The binder covered a surface of the lactam utilization protein lamB made up of an exposed strand near the amino terminus, a neighboring hydrophobic patch and a stretch farther along the chain. Measured binding data were not used here; every structure and outcome is a prediction.

Target sequence: MAGPIKHKALINVDMGEGYGNWVIGPDNDLLPLIDHANIACGFHASDPLIMMETVRNCIKHGVKIGAHPGLPDLQGFGRREMKLSADELTAITVYQVGALKGFLDREGVALHHVKPHGMLYGMCCRDYETAKAVFLGIPRGVPVFGLAGTCMEQAAKDLEMEFIAEFYADVKYDADGRVVVERKKGGWKTEDVRSRVMQQLETSSGIYFLNANNCLSPAAMLKKKEFAKP

Starting binder, a minibinder of 83 residues: GEEEERIYVVNINLVFDEDGNLKAIEPPSLIPENDEAFEISYELALQVYEKMLERSKDERIRAVIEAQIRRLKRVRREYRASQ

A model of the two together, with the target as the first chain:
């Protein structure tokens, strides 16, 4: 008999991250299993048709829908750092969230949250002014998913926005796909864990090959090219 | 306090082999660097897998989840034995 659970998980997945005829991830296999979707808004991935289809599929499965805005970097899947002014950061957030809201409004469905994508997420974690500028582009009353103990949380607090903590950790995998447990005495402090998660979010959050014959997935899985870097 | 319930959103990813076959569904990563963080990450990972198992009727996905749960329990036993 397990002891009481103090922490409760709600499952989110990045979705709609294809482009044109390219499919990234098995969104339809995941939809029955999750609570929240972060729908790509057309900058790092997605296009208008994919956005519309993804919204419809989420609604069909009762999945709550959030916007997943990224840097204007399709070629880099939003994973390359870019210098943008505060106004540019606000504007790209308004633009991307607004595009998704257009589809949601036609369906009569509320925008549940916003979760920044990739490098933008990490930039918001590290830099308060960046987080503030991005969050100013989020519609009032819409919460942000972010990493507790970072500039994201402080910016959300200062802007009087609801902040929903995301739990991430960096782990290693061996050649058989097993989790490698690194045993340490003295442990990591929360700050150290946050730093590792931010690095992971900036460089990789993706899909890994687990076996020695290490090609990325077939061309229909081109996201592997972007995620297999490092 | 201790009775307080904390809610986290947890991102998942799919892991494929080189032939495109689903090999794993990745829950929140385990945090082995600290005992409290490890137990929290274990509890969250187990919750994710249990919810997905409850919700899934796809035999491919169910088989992967069941294998992942067995793996999590083994890793936790090994972790605790090393304490």
């Amino acid at each position: 008999m397990a002891g009481p659970i103090k922490h409760k998980a709600l499952i989110n997945v990045d979705m709609g991250e294809g482009y044109g005829n390219w499919v990234i991830g098995p969104d339809n296999d995941l939809l029955p299993l999750i609570d929240h979707a972060n729908i790509a808004c057309g900058f790092h991935a997605s296009d208008p048709l994919i956005m519309m289809e993804t919204v419809r599929n989420c609604i069909k499965h009762g999945v709550k829908i959030g916007a997943h805005p990224g840097l204007p970097d399709l070629q880099g899947f939003g994973r390359r750092e870019m210098k943008l002014s505060a106004d540019e950061l606000t504007a790209i957030t308004v633009y991307q969230v607004g595009a998704l809201k257009g589809f949601l409004d036609r369906e009569g469905v509320a925008l549940h949250h916003v979760k920044p994508h990739g490098m933008l997420y990490g930039m918001c974690c590290r830099d308060y002014e960046t987080a503030k500028a991005v969050f100013l582009g989020i519609p009032r009353g819409v919460p942000v998913f972010g990493l507790a103990g970072t500039c994201m949380e402080q910016a959300a607090k200062d802007l009087e926005m609801e902040f929903i903590a995301e739990f991430y950790a960096d782990v290693k995998y061996d050649a058989d796909g097993r989790v490698v447990v690194e045993r340490k005495k003295g442990g990591w402090k929360t700050e150290d864990v946050r730093s590792r998660v931010m690095q992971q979010l900036e460089t990789s959050s993706g899909i890994y090959f687990l076996n020695a014959n290490n090609c990325l997935s077939p061309a229909a899985m081109l996201k592997k090219k972007e995620f297999a870097k490092p | 306090g201790e009775e307080e319930e904390r809610i986290y959103v947890v991102n998942i990813n799919l892991v494929f082999d080189e032939d495109g076959n689903l090999k794993a569904i990745e829950p929140p990563s385990l945090i082995p660097e600290n005992d409290e963080a490890f137990e929290i990450s274990y509890e969250l990972a187990l919750q994710v897998y249990e919810k997905m198992l409850e919700r899934s009727k796809d035999e491919r996905i169910r088989a992967v989840i069941e294998a992942q749960i067995r793996r999590l329990k083994r890793v936790r036993r090994e972790y605790r034995a090393s304490q």

The binder's first strand paired with target residues Lys6 to Asn12 on one side and with Ala165 and Phe167 on the other. Its first helix lay across the target's His7, Ala9, Ile11 and Phe167 and formed salt bridges with Asp35. Each mutant was built on the best design up to that point, called the working design. Substituted residues are always the binder's, and the partners listed for them are the target's.

The first mutant was I7V+A37S. Ile7, in the first strand, packed against Leu10, while Ala37, in the first helix, had no lasting contact. The mutant's complex was predicted to be tighter than the starting one, and it became the working design. The binder shifted, with Val7 touching Lys8 as well as Leu10 and Ser37 still making no lasting contact. The shorter hydrophobic side chain may have let the strand settle better, although the two substitutions were not separated.

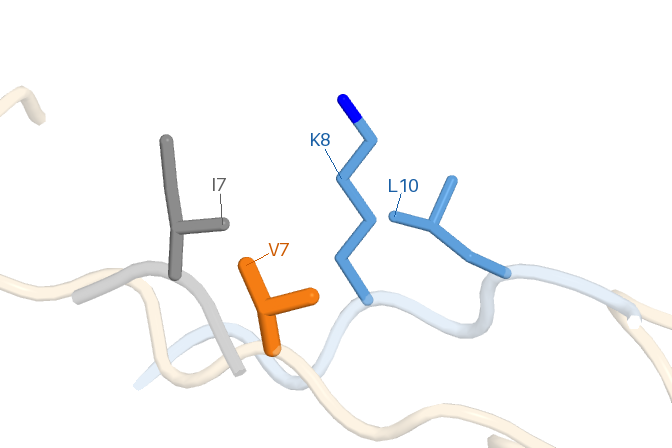
I7V beside target Lys8 and Leu10, with the old side chain in gray, the new one in orange and target residues in blue. Only one of the repeated predictions is pictured each time, with dashes for its possible hydrogen bonds; only those that persist from model to model count as bonds in the text.

In V9A+L14F+S29P, the original Val9 lay against Phe145, Ile164 and Glu166, Leu14 against Pro26, Asp29 and Leu30, and Ser29 hydrogen-bonded to Asp170. Given these substitutions, the mutant was expected to surpass the working design in binding, and all three were carried forward. Ala9 gave up Ile164 but kept its backbone pairing, and Pro29 rested on Phe167, Tyr168 and Ala169. Phe14, in the second strand, packed against Val13, Leu30 and Ile34 and formed backbone hydrogen bonds with Gly206 and Tyr208. The binder's Asn11 also gained a hydrogen bond to target Asp14. Fuller hydrophobic packing and the added strand pairing plausibly contributed.

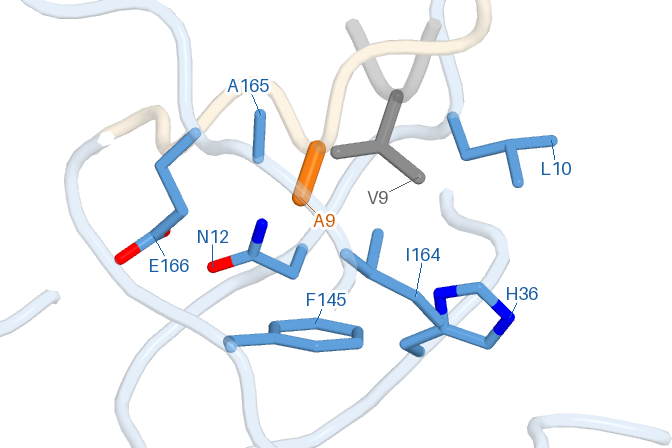
V9A with target Phe145, Ile164, Ala165 and Glu166.

V7E+R55I+E78R replaced Val7, which touched Lys8 and Leu10, Glu78, which grazed Arg183, and Arg55, which bonded to the Leu33 backbone and paired with Asp35. The modelled binder held the target far less firmly, and no reliable pose emerged. With no contacts to inspect, a charge beside Leu10 and the loss of arginine's polar bonds remained only candidate causes.

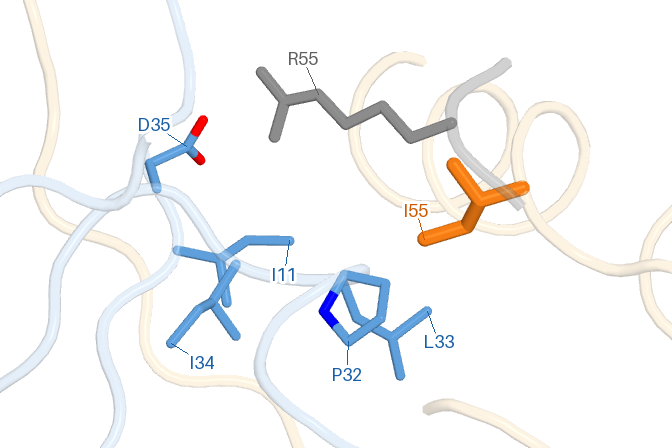
R55I with target Pro32, Leu33, Ile34 and Asp35.

Y8S+F38M+I61V altered Tyr8, which lay on His7 and Phe167, Ile61, which lay on Asp29 and Leu30, and Phe38, which had no regular partner. Versus the working design, it was predicted to bind much worse. Ser8 retained its backbone pairing but lost His7, Val61 fell out of contact, and the binder moved. The smaller side chains probably left the interface underfilled.

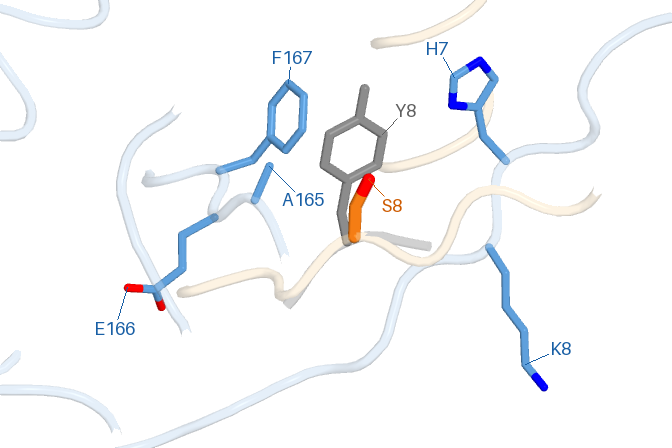
Y8S with target His7, Lys8 and Phe167.

L22Y+L30I changed two loop residues, Leu22, which brushed Leu30 of the target, and the binder's own Leu30, which packed on Val181. In the prediction, this mutant looked like a far worse binder than the working design. Tyr22 reached Pro26 and hydrogen-bonded to Asp29, while Ile30 moved to Tyr168 and Ala169. The pose shifted, however, and the binder's Phe14 lost target Ile34 and Gly206, suggesting that the new contacts displaced more valuable ones.

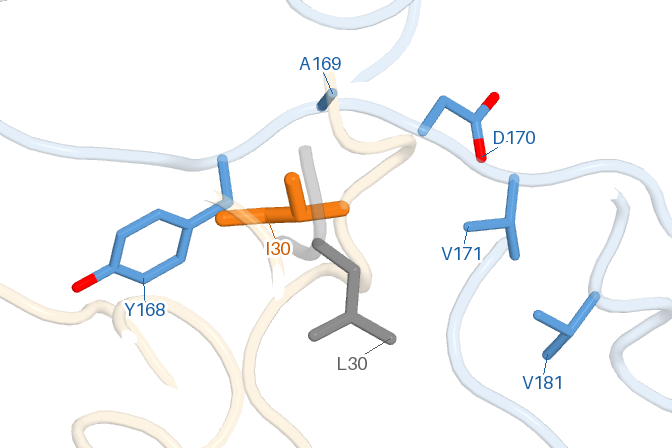
L30I with target Tyr168, Ala169 and Val181.

E26M+R55F exchanged Glu26, hydrogen-bonded to Tyr173, and Arg55, bonded to Leu33 and Asp35, for hydrophobic residues. With these engineered in, the target was expected to find the binder a much looser partner. Met26 packed against Tyr173 and Tyr208, and Phe55 against Pro32, Leu33 and Ile34. Neither could replace the polar bonds, and the extra packing apparently did not compensate.

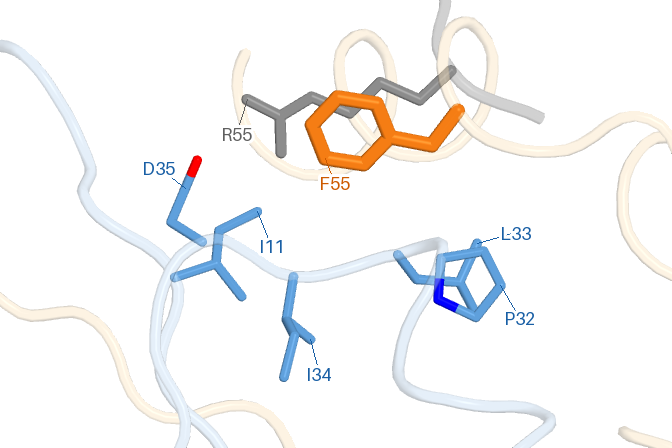
R55F with target Pro32, Leu33, Ile34 and Asp35.

In E5D+N11D+E18Q, the original Glu5 touched Lys8, Glu18 skimmed Leu210 and its neighbors, and Asn11 hydrogen-bonded to Asn12, Asp14 and Ser204. The complex was computed to be less tight than that of the working design. Asp5 moved to Lys6, and Gln18 stayed peripheral. Asp11 gained a salt bridge with Lys115 but sat near Asp14 and Glu166, where repulsion likely outweighed that gain. Unlike asparagine, aspartate has no side-chain hydrogen to donate to an acid.

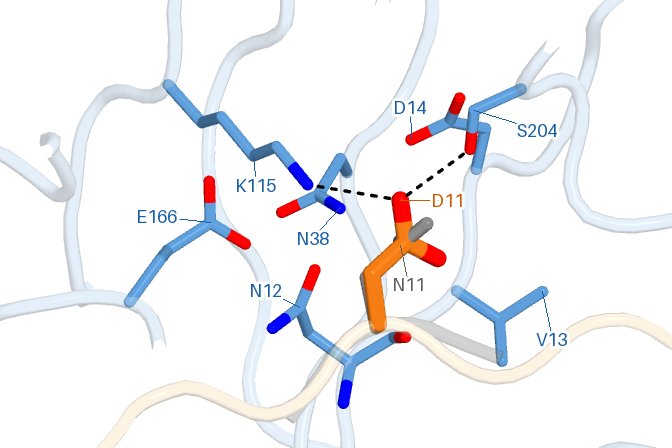
N11D with target Asn12, Asp14, Lys115, Glu166 and Ser204.

E4L+Q47H involved Glu4, which touched Ile5 and paired with the Lys6 backbone, and Gln47, which touched Lys8 and bonded to the backbone at His7 and Ala9. This mutant was expected to surpass the working design in binding, and it took over that role. Leu4 made the same contacts as glutamate, while His47 packed on Lys8 and Ala9 and kept the Ala9 bond. Nearby, the binder's Glu5 gained a salt bridge with target Lys8, and its Glu43 a hydrogen bond to target His7. Leucine may suit the nonpolar Ile5, and histidine combines a packing ring with hydrogen bonding, but neither was tested alone.

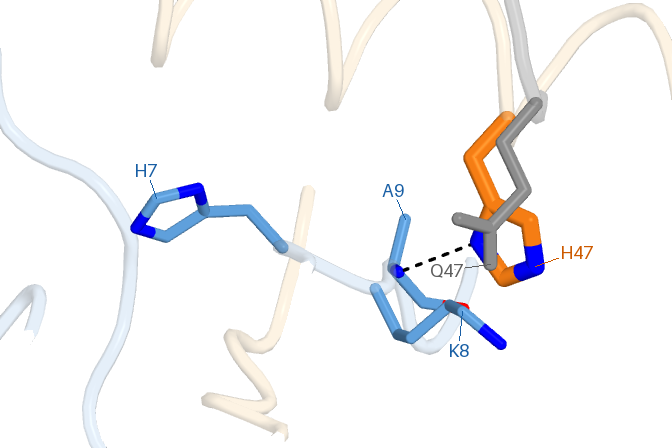
Q47H with target His7, Lys8 and Ala9.

E3D+V48A shortened Glu3, which packed and formed a salt bridge with Lys6, and Val48, which lay on Ile11. With these substitutions, the binder was predicted to hold the target far less firmly. Asp3 kept only the salt bridge, and Ala48 still touched Ile11, but the binder's Asn11 lost its bonds to target Asp14 and Ser204. Thinner packing may have loosened the strand, though the local changes hardly explained so large a drop.

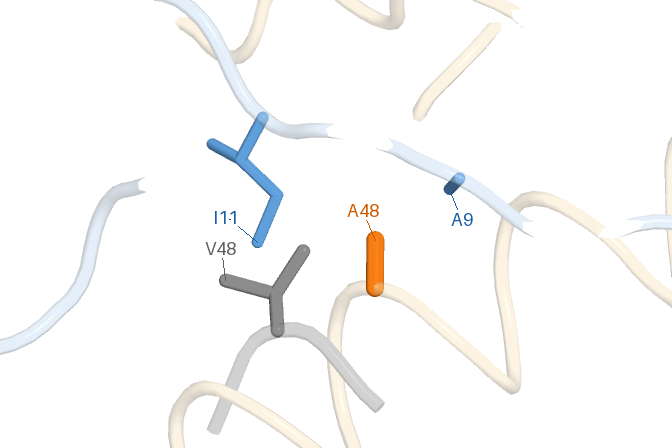
V48A with target Ala9 and Ile11.

V10Q+E18M replaced Val10, which packed on Ala9 and paired with Leu10 and Asn12, and Glu18, which only grazed Leu210. Versus the working design, computed binding was much worse. In an altered pose, Gln10 lay against Asn213 without its former strand pairing, and Met18 remained marginal. A long polar side chain probably fitted poorly where the compact valine had been.

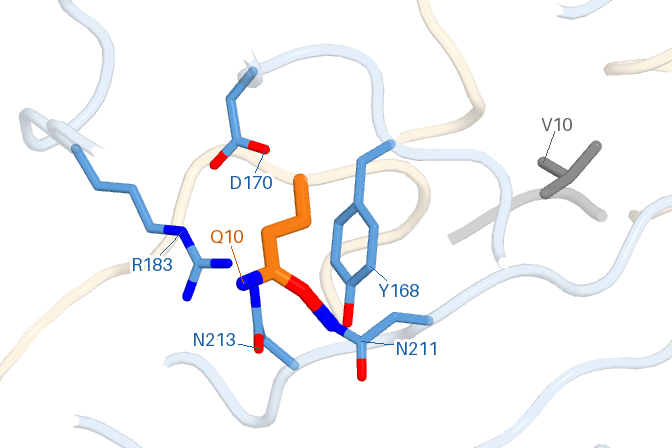
V10Q with target Tyr168, Asn211 and Asn213, the old binder overlaid on the new pose.

I12Y+F14K altered Ile12, which packed on Ile11 and Val13 and paired with Asn12, and Phe14, which covered Pro26, Leu30 and Ile34. The modelled mutant looked like a far worse binder than the working design and had no dependable pose. A bulky ring and a charge were presumably hard to accommodate on this hydrophobic patch.

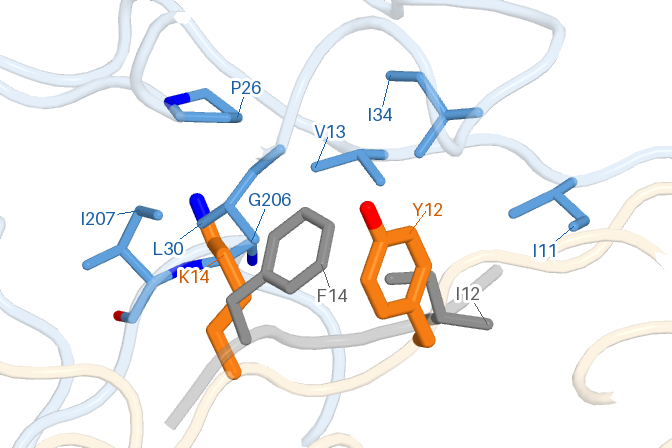
F14K and I12Y with target Ile11, Val13, Leu30 and Ile34, the mutant overlaid on the earlier pose.

L4E+I12P+F14L changed the same two hydrophobic residues along with Leu4, which touched Ile5. The target was predicted to find this mutant a much looser partner. Glu4 preserved the local contacts, whereas Pro12, lacking an amide hydrogen, lost the backbone bond to Asn12. Leu14 kept Leu30 and Gly206 but lost Pro26, Ile34 and Tyr208. Weaker strand pairing and a less filled patch were the likely costs.

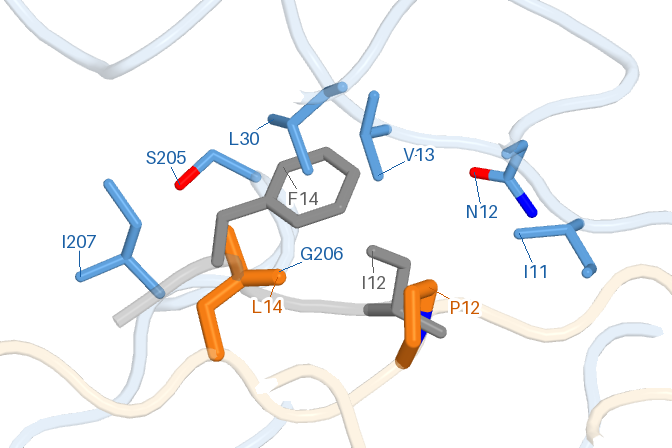
F14L and I12P with target Ile11, Asn12, Val13, Leu30 and Gly206.

In R6P+N13Q+R55K, the original Arg6 touched His7 and paired with Lys6 and Lys8, Asn13 bonded to the Gly206 backbone, and Arg55 engaged Leu33 and Asp35. The predicted complex was far less tight than that of the working design. The binder shifted, Pro6 lost Lys6 and His7, and Gln13 lost its hydrogen bond. Lys55 kept the salt bridge but, like phenylalanine earlier, missed the Leu33 backbone. Any of these lost bonds could have contributed.

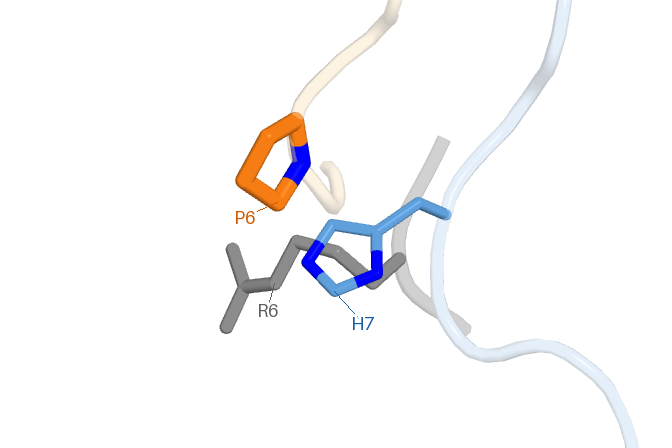
R6P beside target His7, the old binder overlaid on the new pose.

V7T+V15E+I40L replaced Val7, resting on Leu10, Val15, resting on Tyr208, Leu210 and Leu216, and Ile40, resting on His7 and Phe167. The mutant was expected to fall well short of the working design in binding. In a shifted pose, Thr7 kept its partner and Leu40 added Tyr173, but Glu15 made no sustained contact. Placing a charge against those hydrophobic side chains seemed the most probable cause.

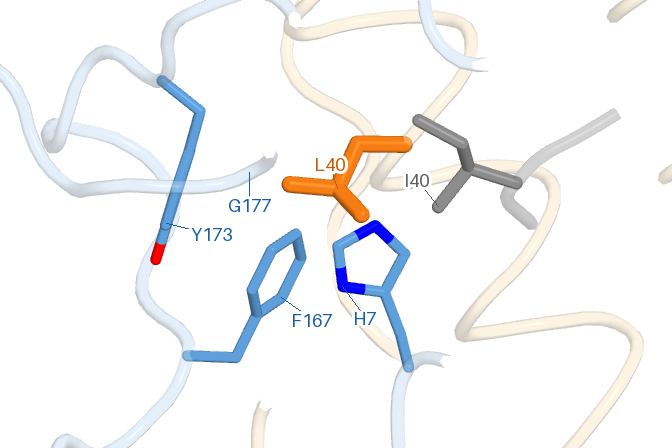
I40L with target His7, Phe167 and Tyr173.

R6H+V15W+L44N revisited Arg6 on the paired strand and Val15 by Tyr208, and changed Leu44, which spanned His7, Lys8, Ala9 and Phe167. The modelled binder held the target much less firmly. The pose moved, His6 lost the Lys6 pairing, Trp15 only brushed Tyr208, and Asn44 scarcely reached His7. Tryptophan was perhaps too large for the valine site, and asparagine too polar to replace leucine.

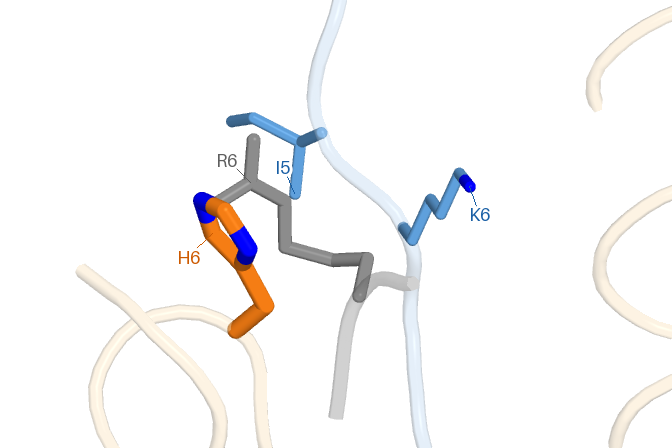
R6H with target Ile5 and Lys6, the old binder overlaid on the new pose.

L4F+P28E+H47F altered Leu4, against Ile5, Pro28, against Phe167, and His47, bonded to the Ala9 backbone. Versus the working design, it was predicted to bind far worse. As the binder shifted, Phe4 lost Ile5 and Glu28 left the interface. Phe47 still packed on Lys8 and Ala9 but could not form the hydrogen bond that both glutamine and histidine had made. These losses probably acted together.

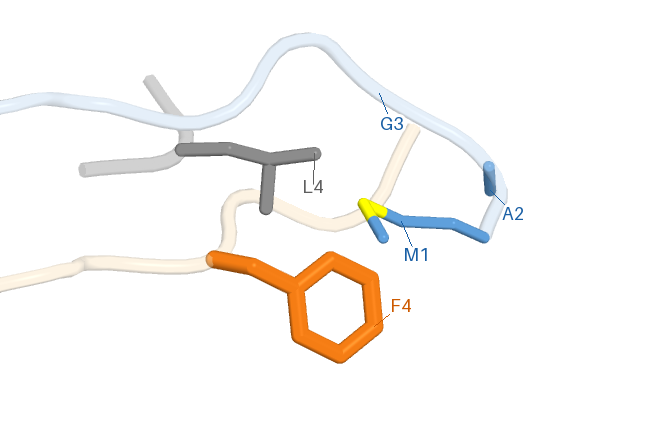
L4F with target Met1, Ala2 and Gly3, the old binder overlaid on the new pose.

The best design overall carried E4L+I7V+V9A+L14F+S29P+A37S+Q47H. It was predicted, with a confidently modelled interface, to bind far better than the starting design.

Final sequence: GEELERVYAVNINFVFDEDGNLKAIEPPPLIPENDESFEISYELALHVYEKMLERSKDERIRAVIEAQIRRLKRVRREYRASQ

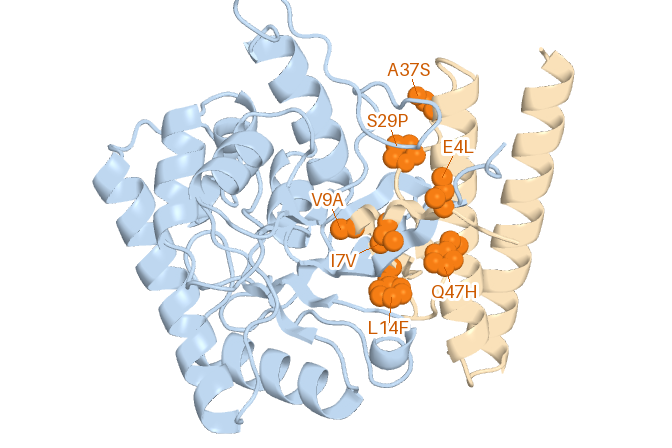
The final complex, with the target in pale blue, the binder in pale orange and side chains that differ from the start as orange spheres.

Since substitutions always came in groups, the preferences at single positions remained inferences. The predictions favored a binder whose backbone paired with target Lys6 to Asn12, Ala165 and Phe167, and Gly206 to Leu210. Along these strands they favored compact nonpolar side chains at binder positions 7, 9, 10 and 15, isoleucine at 12, and phenylalanine at 14 to cover the target's Leu30 and Ile34. Binder Tyr8, Pro28, Ile40 and Leu44 supplied packing around target Phe167, and Val48 covered target Ile11.

The favored polar residues were a neutral Asn11 facing target Asp14, His47 bonding to the target's Ala9 backbone, and Arg55 engaging both the Leu33 backbone and Asp35 of the target. Most weaker mutants lost the bond between binder Asn11 and target Asp14, although this may have been a symptom of poor fit. The predictions disfavored proline at binder positions 6 and 12, charges against hydrophobic patches, an acid at position 11, smaller side chains at 8, 14 and 48, and trading polar anchors for packing alone.